User: The target is the ribosomal protein S18 acetylase RimI-like enzyme from Knoellia.

Target sequence: MTRLATPADVDVLLDLRVLMFTSMGTPLEALSDPAWRAEARAWLAAHVDHPATRIVVVEDGGEVVAGGVAEVLAGIPAPSMPRGRLGFISNVATFEHARGRGHGRAVMTDLVGWLEGDGDADRIDLAATEDGAHIYRTMGFTDAAFPTMRRFRP

Starting nanobody, numbered sequentially: QVKLQQSGGGLVQPGGSLRLSCAASESVSNVISMGWYRQAPGNQRELVATIISGGVTDYADSVKGRFTISRDNAKNTVYLQMNNLEPGDTAVYYCNLNVLKSPFDLSRYWGQGTQVTVSS

Here is the predicted structure of the unmutated complex.
């Protein structure tokens, strides 16, 4: 069901990333900033076969309809992450016309499997929409004990 | 429902130029991006050029400096100016329009395709 992304998938992965942000409440004008889109395109292109990432897509009827990204990031070791190997899942989205067919779960199953296998992550984090959170809980994700806080540059 | 109608294309000699057009059937709000893709026989469809709602353009490495994407919002039309054409540019070219219909629905519209053949 899932396959590894290739350079040909970079643009559809970027479309899925836009969809993810709008689903989380990001306003359209913020998404129209060309600087972030150029950086995201370049990042995706550089990481489709990067050893610390896994990028997958789902095809349905010859069209990419879903995808997701996993990374292994370095952090300060902690009891829940004793080697500092943080798995992070992002960019999980499915185009509206293909929803309800298990594609999001297929993407998550692939990425979690990789992070727990060859990715060798200590812990897996993600940020979830309310709609996605119930599915992720069935896969063993729990809410963080403390809220994420953010400070934006003035 | 938005429909994309393509025009232009055809047979041209190496070094020649063509201009492709893609007209939307109606004015569309919340356009994220417009683009051109191409597909040669036996290959996957590949990105050629995009223009996003802020006006910034991006191009595949193979066409940089030779192709220019532009738009005319009054005519609901996107263009691809193709200069210094090479045999490797031979493909069916598809226009694409990405529209955010709701925060949960990014719809991708495609034109019918236009054949470009570069041959001596």
């Amino acid at each position: 069901m899932t396959r590894l992304a290739t350079p040909a998938d970079v643009d559809v992965l970027l479309d899925l990333r836009v969809l993810m942000f709008t689903s989380m409440g990001t306003p359209l004008e913020a998404l129209s900033d060309p600087a972030w889109r150029a950086e995201a395109r370049a990042w995706l292109a550089a990481h489709v076969d990067h050893p610390a990432t896994r990028i997958v897509v789902v095809e349905d009827g010859g069209e990419v309809v879903a995808g997701g990204v996993a990374e292994v990031l370095a952090g300060i070791p902690a009891p829940s992450m004793p080697r500092g190997r943080l798995g992070f899942i992002s960019n999980v989205a499915t185009f509206e016309h293909a929803r309800g067919r298990g594609h999001g779960r297929a993407v998550m199953t692939d990425l979690v499997g990789w992070l727990e296998g060859d990715g060798d992550a200590d812990r897996i984090d993600l940020a979830a929409t309310e709609d996605g959170a119930h599915i992720y809980r069935t896969m063993g994700f729990t809410d963080a004990a403390f809220p994420t806080m953010r400070r934006f540059r003035p | 429902q938005v429909k994309l109608q393509q025009s232009g294309g055809g047979l041209v000699q190496p070094g020649g130029s063509l201009r492709l057009s893609c007209a939307a059937s109606e004015s569309v709000s919340n356009v994220i991006s417009m683009g051109w893709y191409r597909q040669a026989p036996g290959n996957q469809r590949e990105l050629v050029a995009t223009i996003i709602s802020g006006g910034v353009t991006d191009y595949a490495d193979s066409v940089k400096g030779r192709f220019t994407i532009s738009r005319d919002n009054a005519k609901n039309t996107v263009y691809l100016q193709m200069n210094n054409l090479e045999p490797g540019d031979t493909a069916v070219y598809y226009c694409n329009l990405n529209v955010l219909k709701s925060p949960f629905d990014l719809s991708r519209y495609w034109g019918q395709g236009t054949q470009v053949t570069v041959s001596s």

Advisor: All structures here are predicted, and every binding outcome is computed from them rather than measured.

User: What does I52L do in the binder's CDR2?

Advisor: It scores below the start, which remains the working design. I52 rests against target P34 and R37. Leucine branches differently, but the variant has no reliable placement, so the cause is unclear.

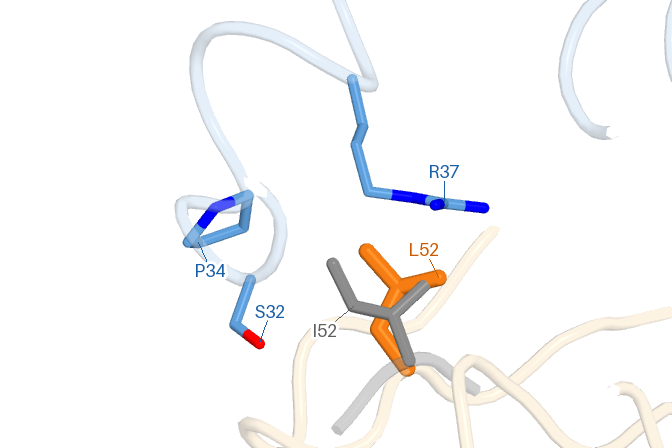
I52L overlaid on the earlier pose near target S32, P34 and R37, with the old side chain gray, the new orange and target residues blue. Each close-up shows one of several predicted models, with close polar atoms joined by dashes; the text counts only contacts that most of the models share.

User: How about D58E/F104S, in CDR2 and CDR3?

Advisor: Predicted affinity rises, making this the working design. The longer E58 keeps the salt bridge to target R41. S104 gives up the ring's contact with target S23 but retains the backbone hydrogen bond to R99. Neither mutation can be credited alone.

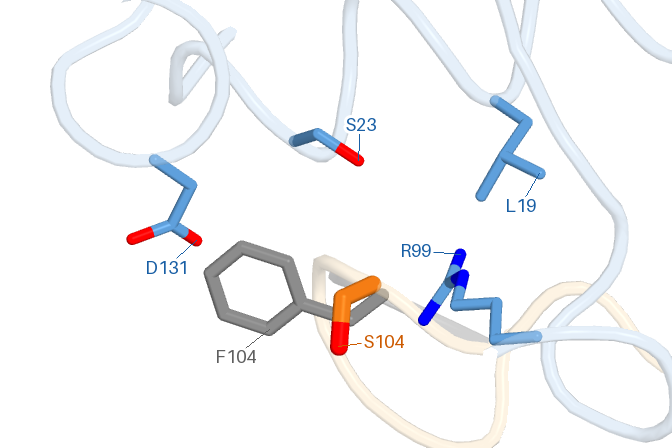
F104S with target L19, S23, R99 and D131.

User: And S104I/D105S in CDR3?

Advisor: The modelled interface deteriorates sharply. Beforehand, the S104 backbone bonds to target R99, and D105 lies against target E96. Removing that like-charge pairing might seem helpful, but the variant cannot be placed confidently, leaving the loss unexplained.

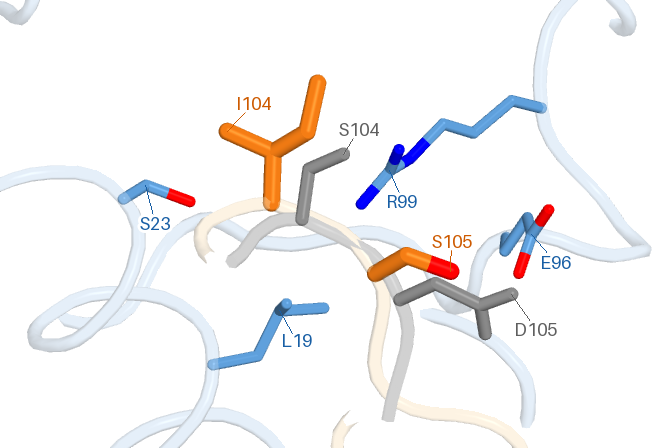
S104I/D105S with target L19, S23, E96 and R99.

User: What about P103N/R108D in the same loop?

Advisor: Predicted affinity falls steeply. P103 makes backbone hydrogen bonds with target T22 and S23, while R108 pairs with target D15 and touches V12 and F95. No dependable pose emerges; charge repulsion or a loop loosened by losing proline could contribute.

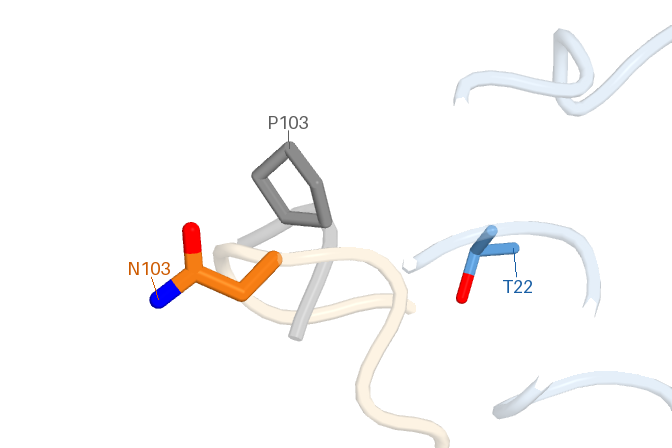
P103N overlaid on the earlier pose beside target T22.

User: How does N98K in CDR3 fare?

Advisor: It scores far above the working design and replaces it. A hydrogen bond to target D15 gives way to salt bridges with D11 and D15, suggesting that lysine's reach and charge suit this acidic helix face. Binder Y37 also bonds to D11 as L47 leaves it, and E58 gains a bridge to target R37.

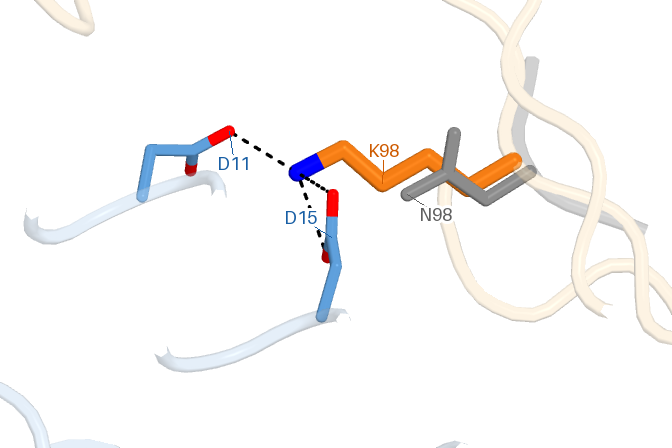
N98K with target D11 and D15.

User: What happens with S53Y/L100P, in CDR2 and CDR3?

Advisor: The pair is predicted to diminish binding greatly. Where S53 only grazes target S32, tyrosine meets L28, E29 and S32. However, P100 largely loses leucine's contact with target T22 and L28, and binder P103 loses its bond to T22. Proline may distort the loop, though tyrosine could share the blame.

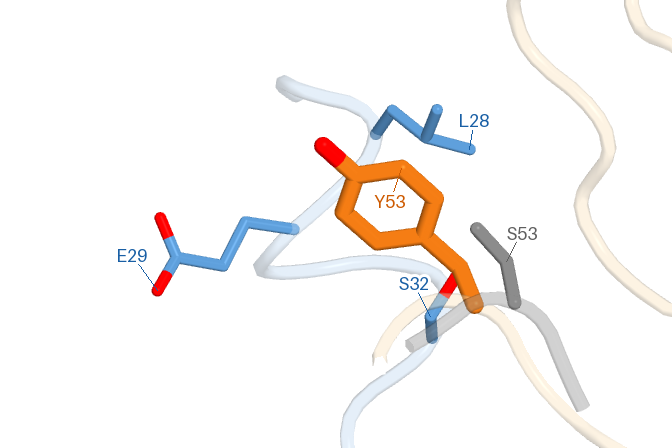
S53Y with target L28, E29 and S32.

User: And I32L/L100I, in CDR1 and CDR3?

Advisor: Predicted affinity is essentially unchanged, so the working design stays. L32 settles more firmly against target V18, while I100 keeps target T22 but loses L28. These hydrophobic swaps appear to trade one contact for another.

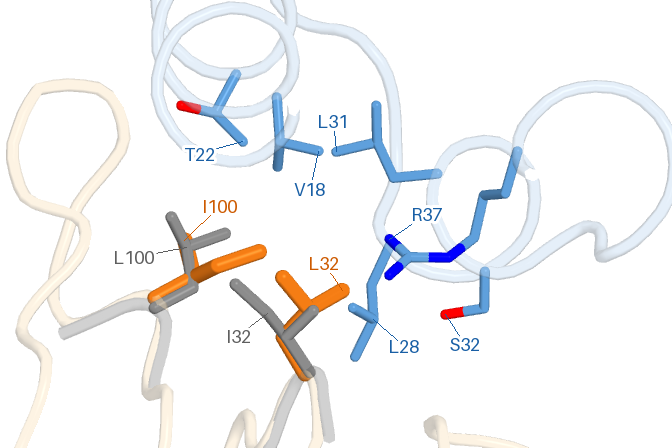
I32L/L100I with target V18, T22, L28, L31, S32 and R37.

User: What does the S104L/R108M trial show?

Advisor: The modelled interface deteriorates. L104 adds contact with target S23 and keeps its backbone bond. M108 still touches target D15 and F95 but cannot form arginine's salt bridges to D11 and D15, a loss that plausibly outweighs the added packing.

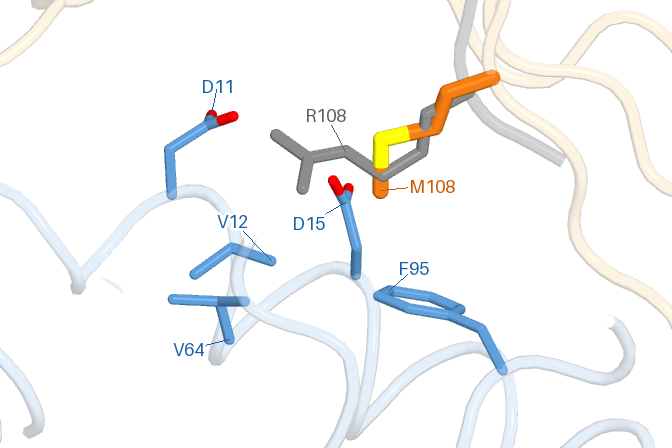
R108M with target D11, V12, D15, V64 and F95.

User: How about I52L/S107R?

Advisor: It scores about level with the working design and is not kept. L52 holds target P34 and R37 but loses S32. In CDR3, S107 has no consistent partner, and arginine there merely brushes target E96.

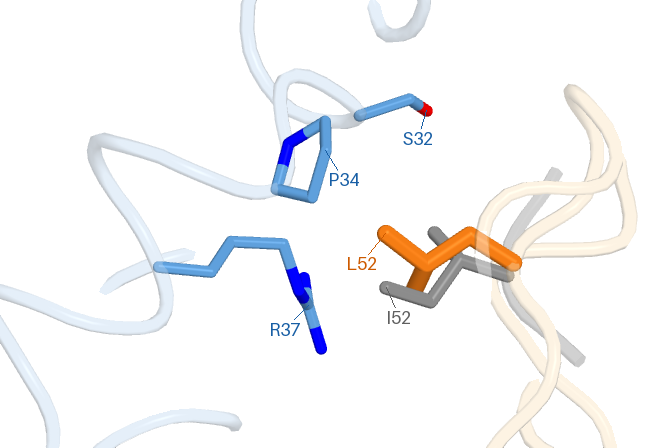
I52L with target S32, P34 and R37.

User: What about reversing a charge with D105K?

Advisor: Predicted affinity falls, even though a like-charge pairing with target E96 becomes a salt bridge. Binder R108 meanwhile loses its bridge to target D11, so the local gain may come at a cost elsewhere in the loop.

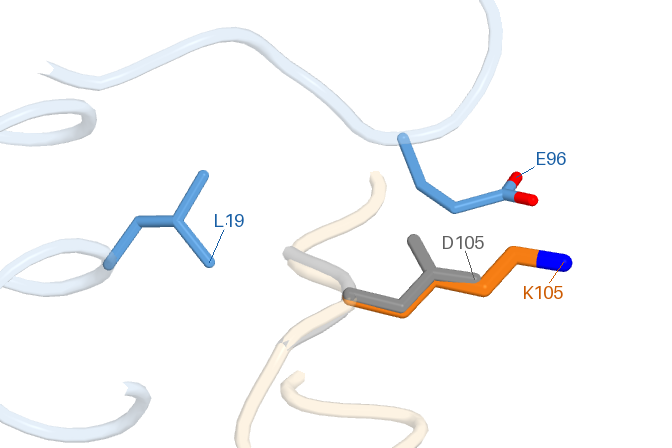
D105K with target L19 and E96.

User: And E58V/P103D/L106Q/R108L?

Advisor: This scores far below the working design, with no trustworthy pose. It removes the charges through which E58 pairs with target R37 and R41, and R108 with target D11 and D15. It also replaces the rigid P103 and puts a polar group where L106 meets target V18 and L19. Any of these could matter.

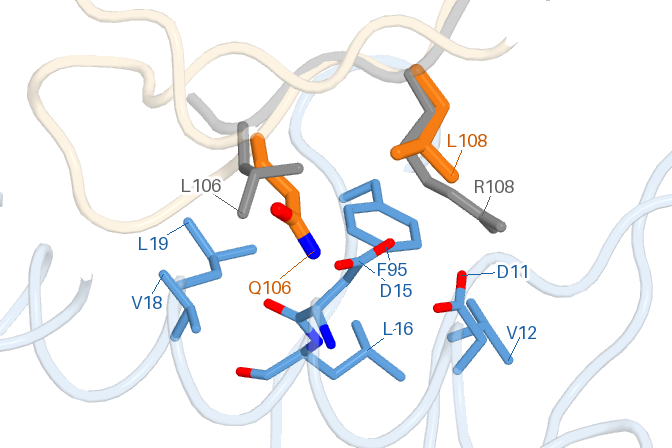
L106Q/R108L overlaid on the earlier pose with target D11, V12, D15, L16, V18, L19 and F95.

User: What does E58Q do alone?

Advisor: It is predicted to diminish binding. The salt bridges to target R37 and R41 vanish, leaving faint contact with P34 and A38. Glutamine is about glutamate's size, so charge is probably what counts here.

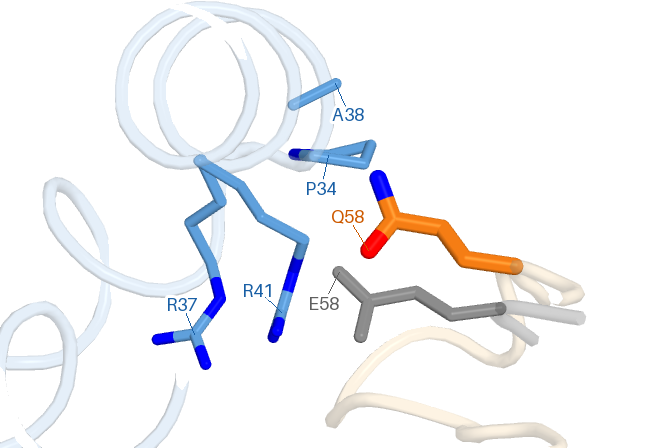
E58Q with target P34, R37, A38 and R41.

User: How does N30S/I32H/S53P/P103V fare, spanning all three CDRs?

Advisor: Predicted affinity falls sharply. Binder N30, I32 and S53 touch the target only lightly beforehand, while the P103 backbone bonds to target T22 and S23. Adding one proline and removing another might reshape the loops, but the variant's placement is too uncertain to tell.

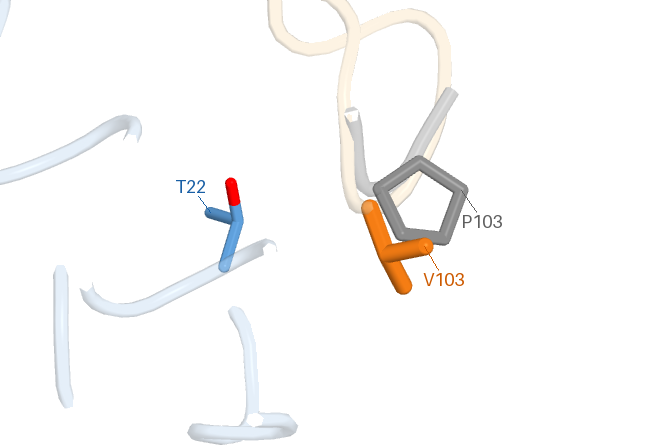
P103V beside target T22.

User: What about I32L/I52L/V56G/L100I?

Advisor: The modelled interface improves, and this becomes the working design. L32 now nestles against target L28, L31 and S32. L52 retains target S32, P34 and R37, G56 nearly releases P34, and I100 keeps target T22. Binder S53 gains a hydrogen bond to target S32, and R108 trades its bridges to target D11 and D15 for E63 and the V64 backbone.

The mutations other than V56G bring no gain in earlier trials, so glycine may let CDR2 settle differently, but it is never tested alone.

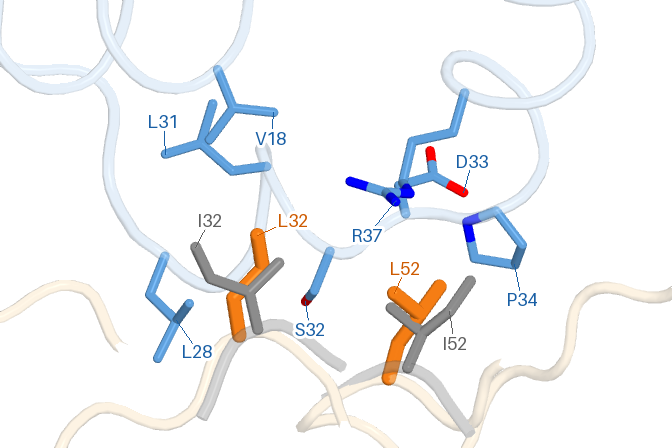
I52L/I32L with target V18, L28, L31, S32, D33, P34 and R37.

User: And L52P/I100L/P103R/D105Y?

Advisor: It scores below the working design. L100 regains target L28, R103 keeps the backbone bonds and adds contact with target S23, and Y105 stays against target E96. However, P52 loses target S32 and P34, and binder L106 leaves target V18 and L19. The lost packing may outweigh the gains.

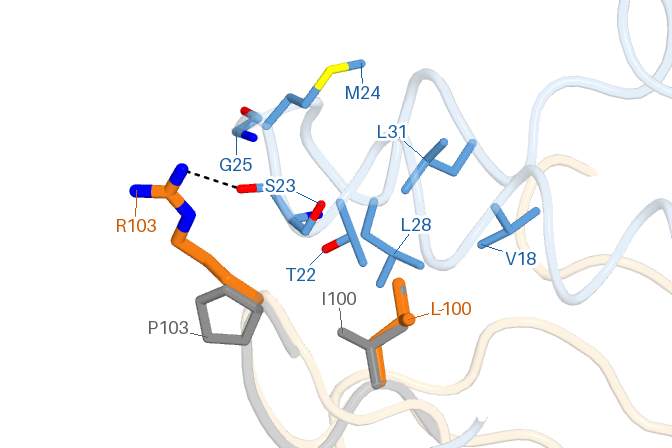
P103R/I100L with target V18, T22, S23, M24, G25, L28 and L31.

User: What does I100K do?

Advisor: The modelled interface deteriorates severely. Lysine still touches target T22, but binder P103 loses its backbone bond to that residue. A charge may be poorly tolerated near hydrophobic target L28, displacing the loop.

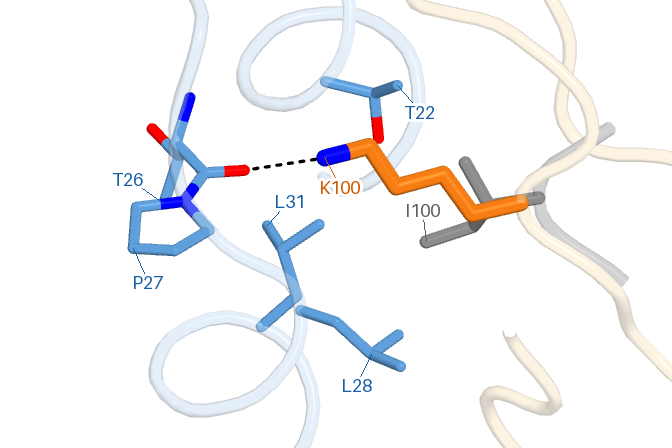
I100K with target T22, T26, P27, L28 and L31.

User: Which design is best overall?

Advisor: The one carrying I32L/I52L/V56G/D58E/N98K/L100I/F104S, which scores far above the start and has a confidently predicted interface.

Its sequence: QVKLQQSGGGLVQPGGSLRLSCAASESVSNVLSMGWYRQAPGNQRELVATILSGGGTEYADSVKGRFTISRDNAKNTVYLQMNNLEPGDTAVYYCNLKVIKSPSDLSRYWGQGTQVTVSS

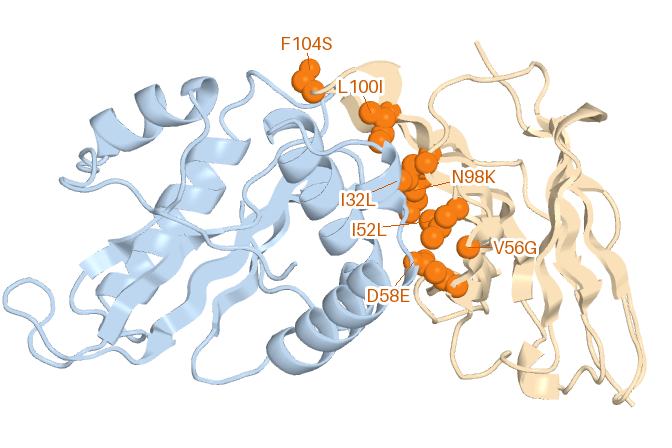
The final complex, with the target pale blue, the binder pale orange and side chains differing from the start as orange spheres.

User: What does this target want from a binder?

Advisor: The predictions favor complementary charges: lysine at binder position 98 for target D11 and D15, the clearest single gain; glutamate at 58 for target R37 and R41; and probably arginine at 108 for nearby acids. They also favor aliphatic side chains at binder 32, 52, 100 and 106 against the target's helices. Hydrogen bonds from binder Y37 and S53 and the backbones of P103 and S104 round out the interface.

They disfavor neutralizing binder 58 or placing lysine at 100 or 105, even when a new salt bridge forms. New prolines at 52, 53 or 100 and replacements of P103 or R108 also look risky, though that evidence comes only from combined mutations.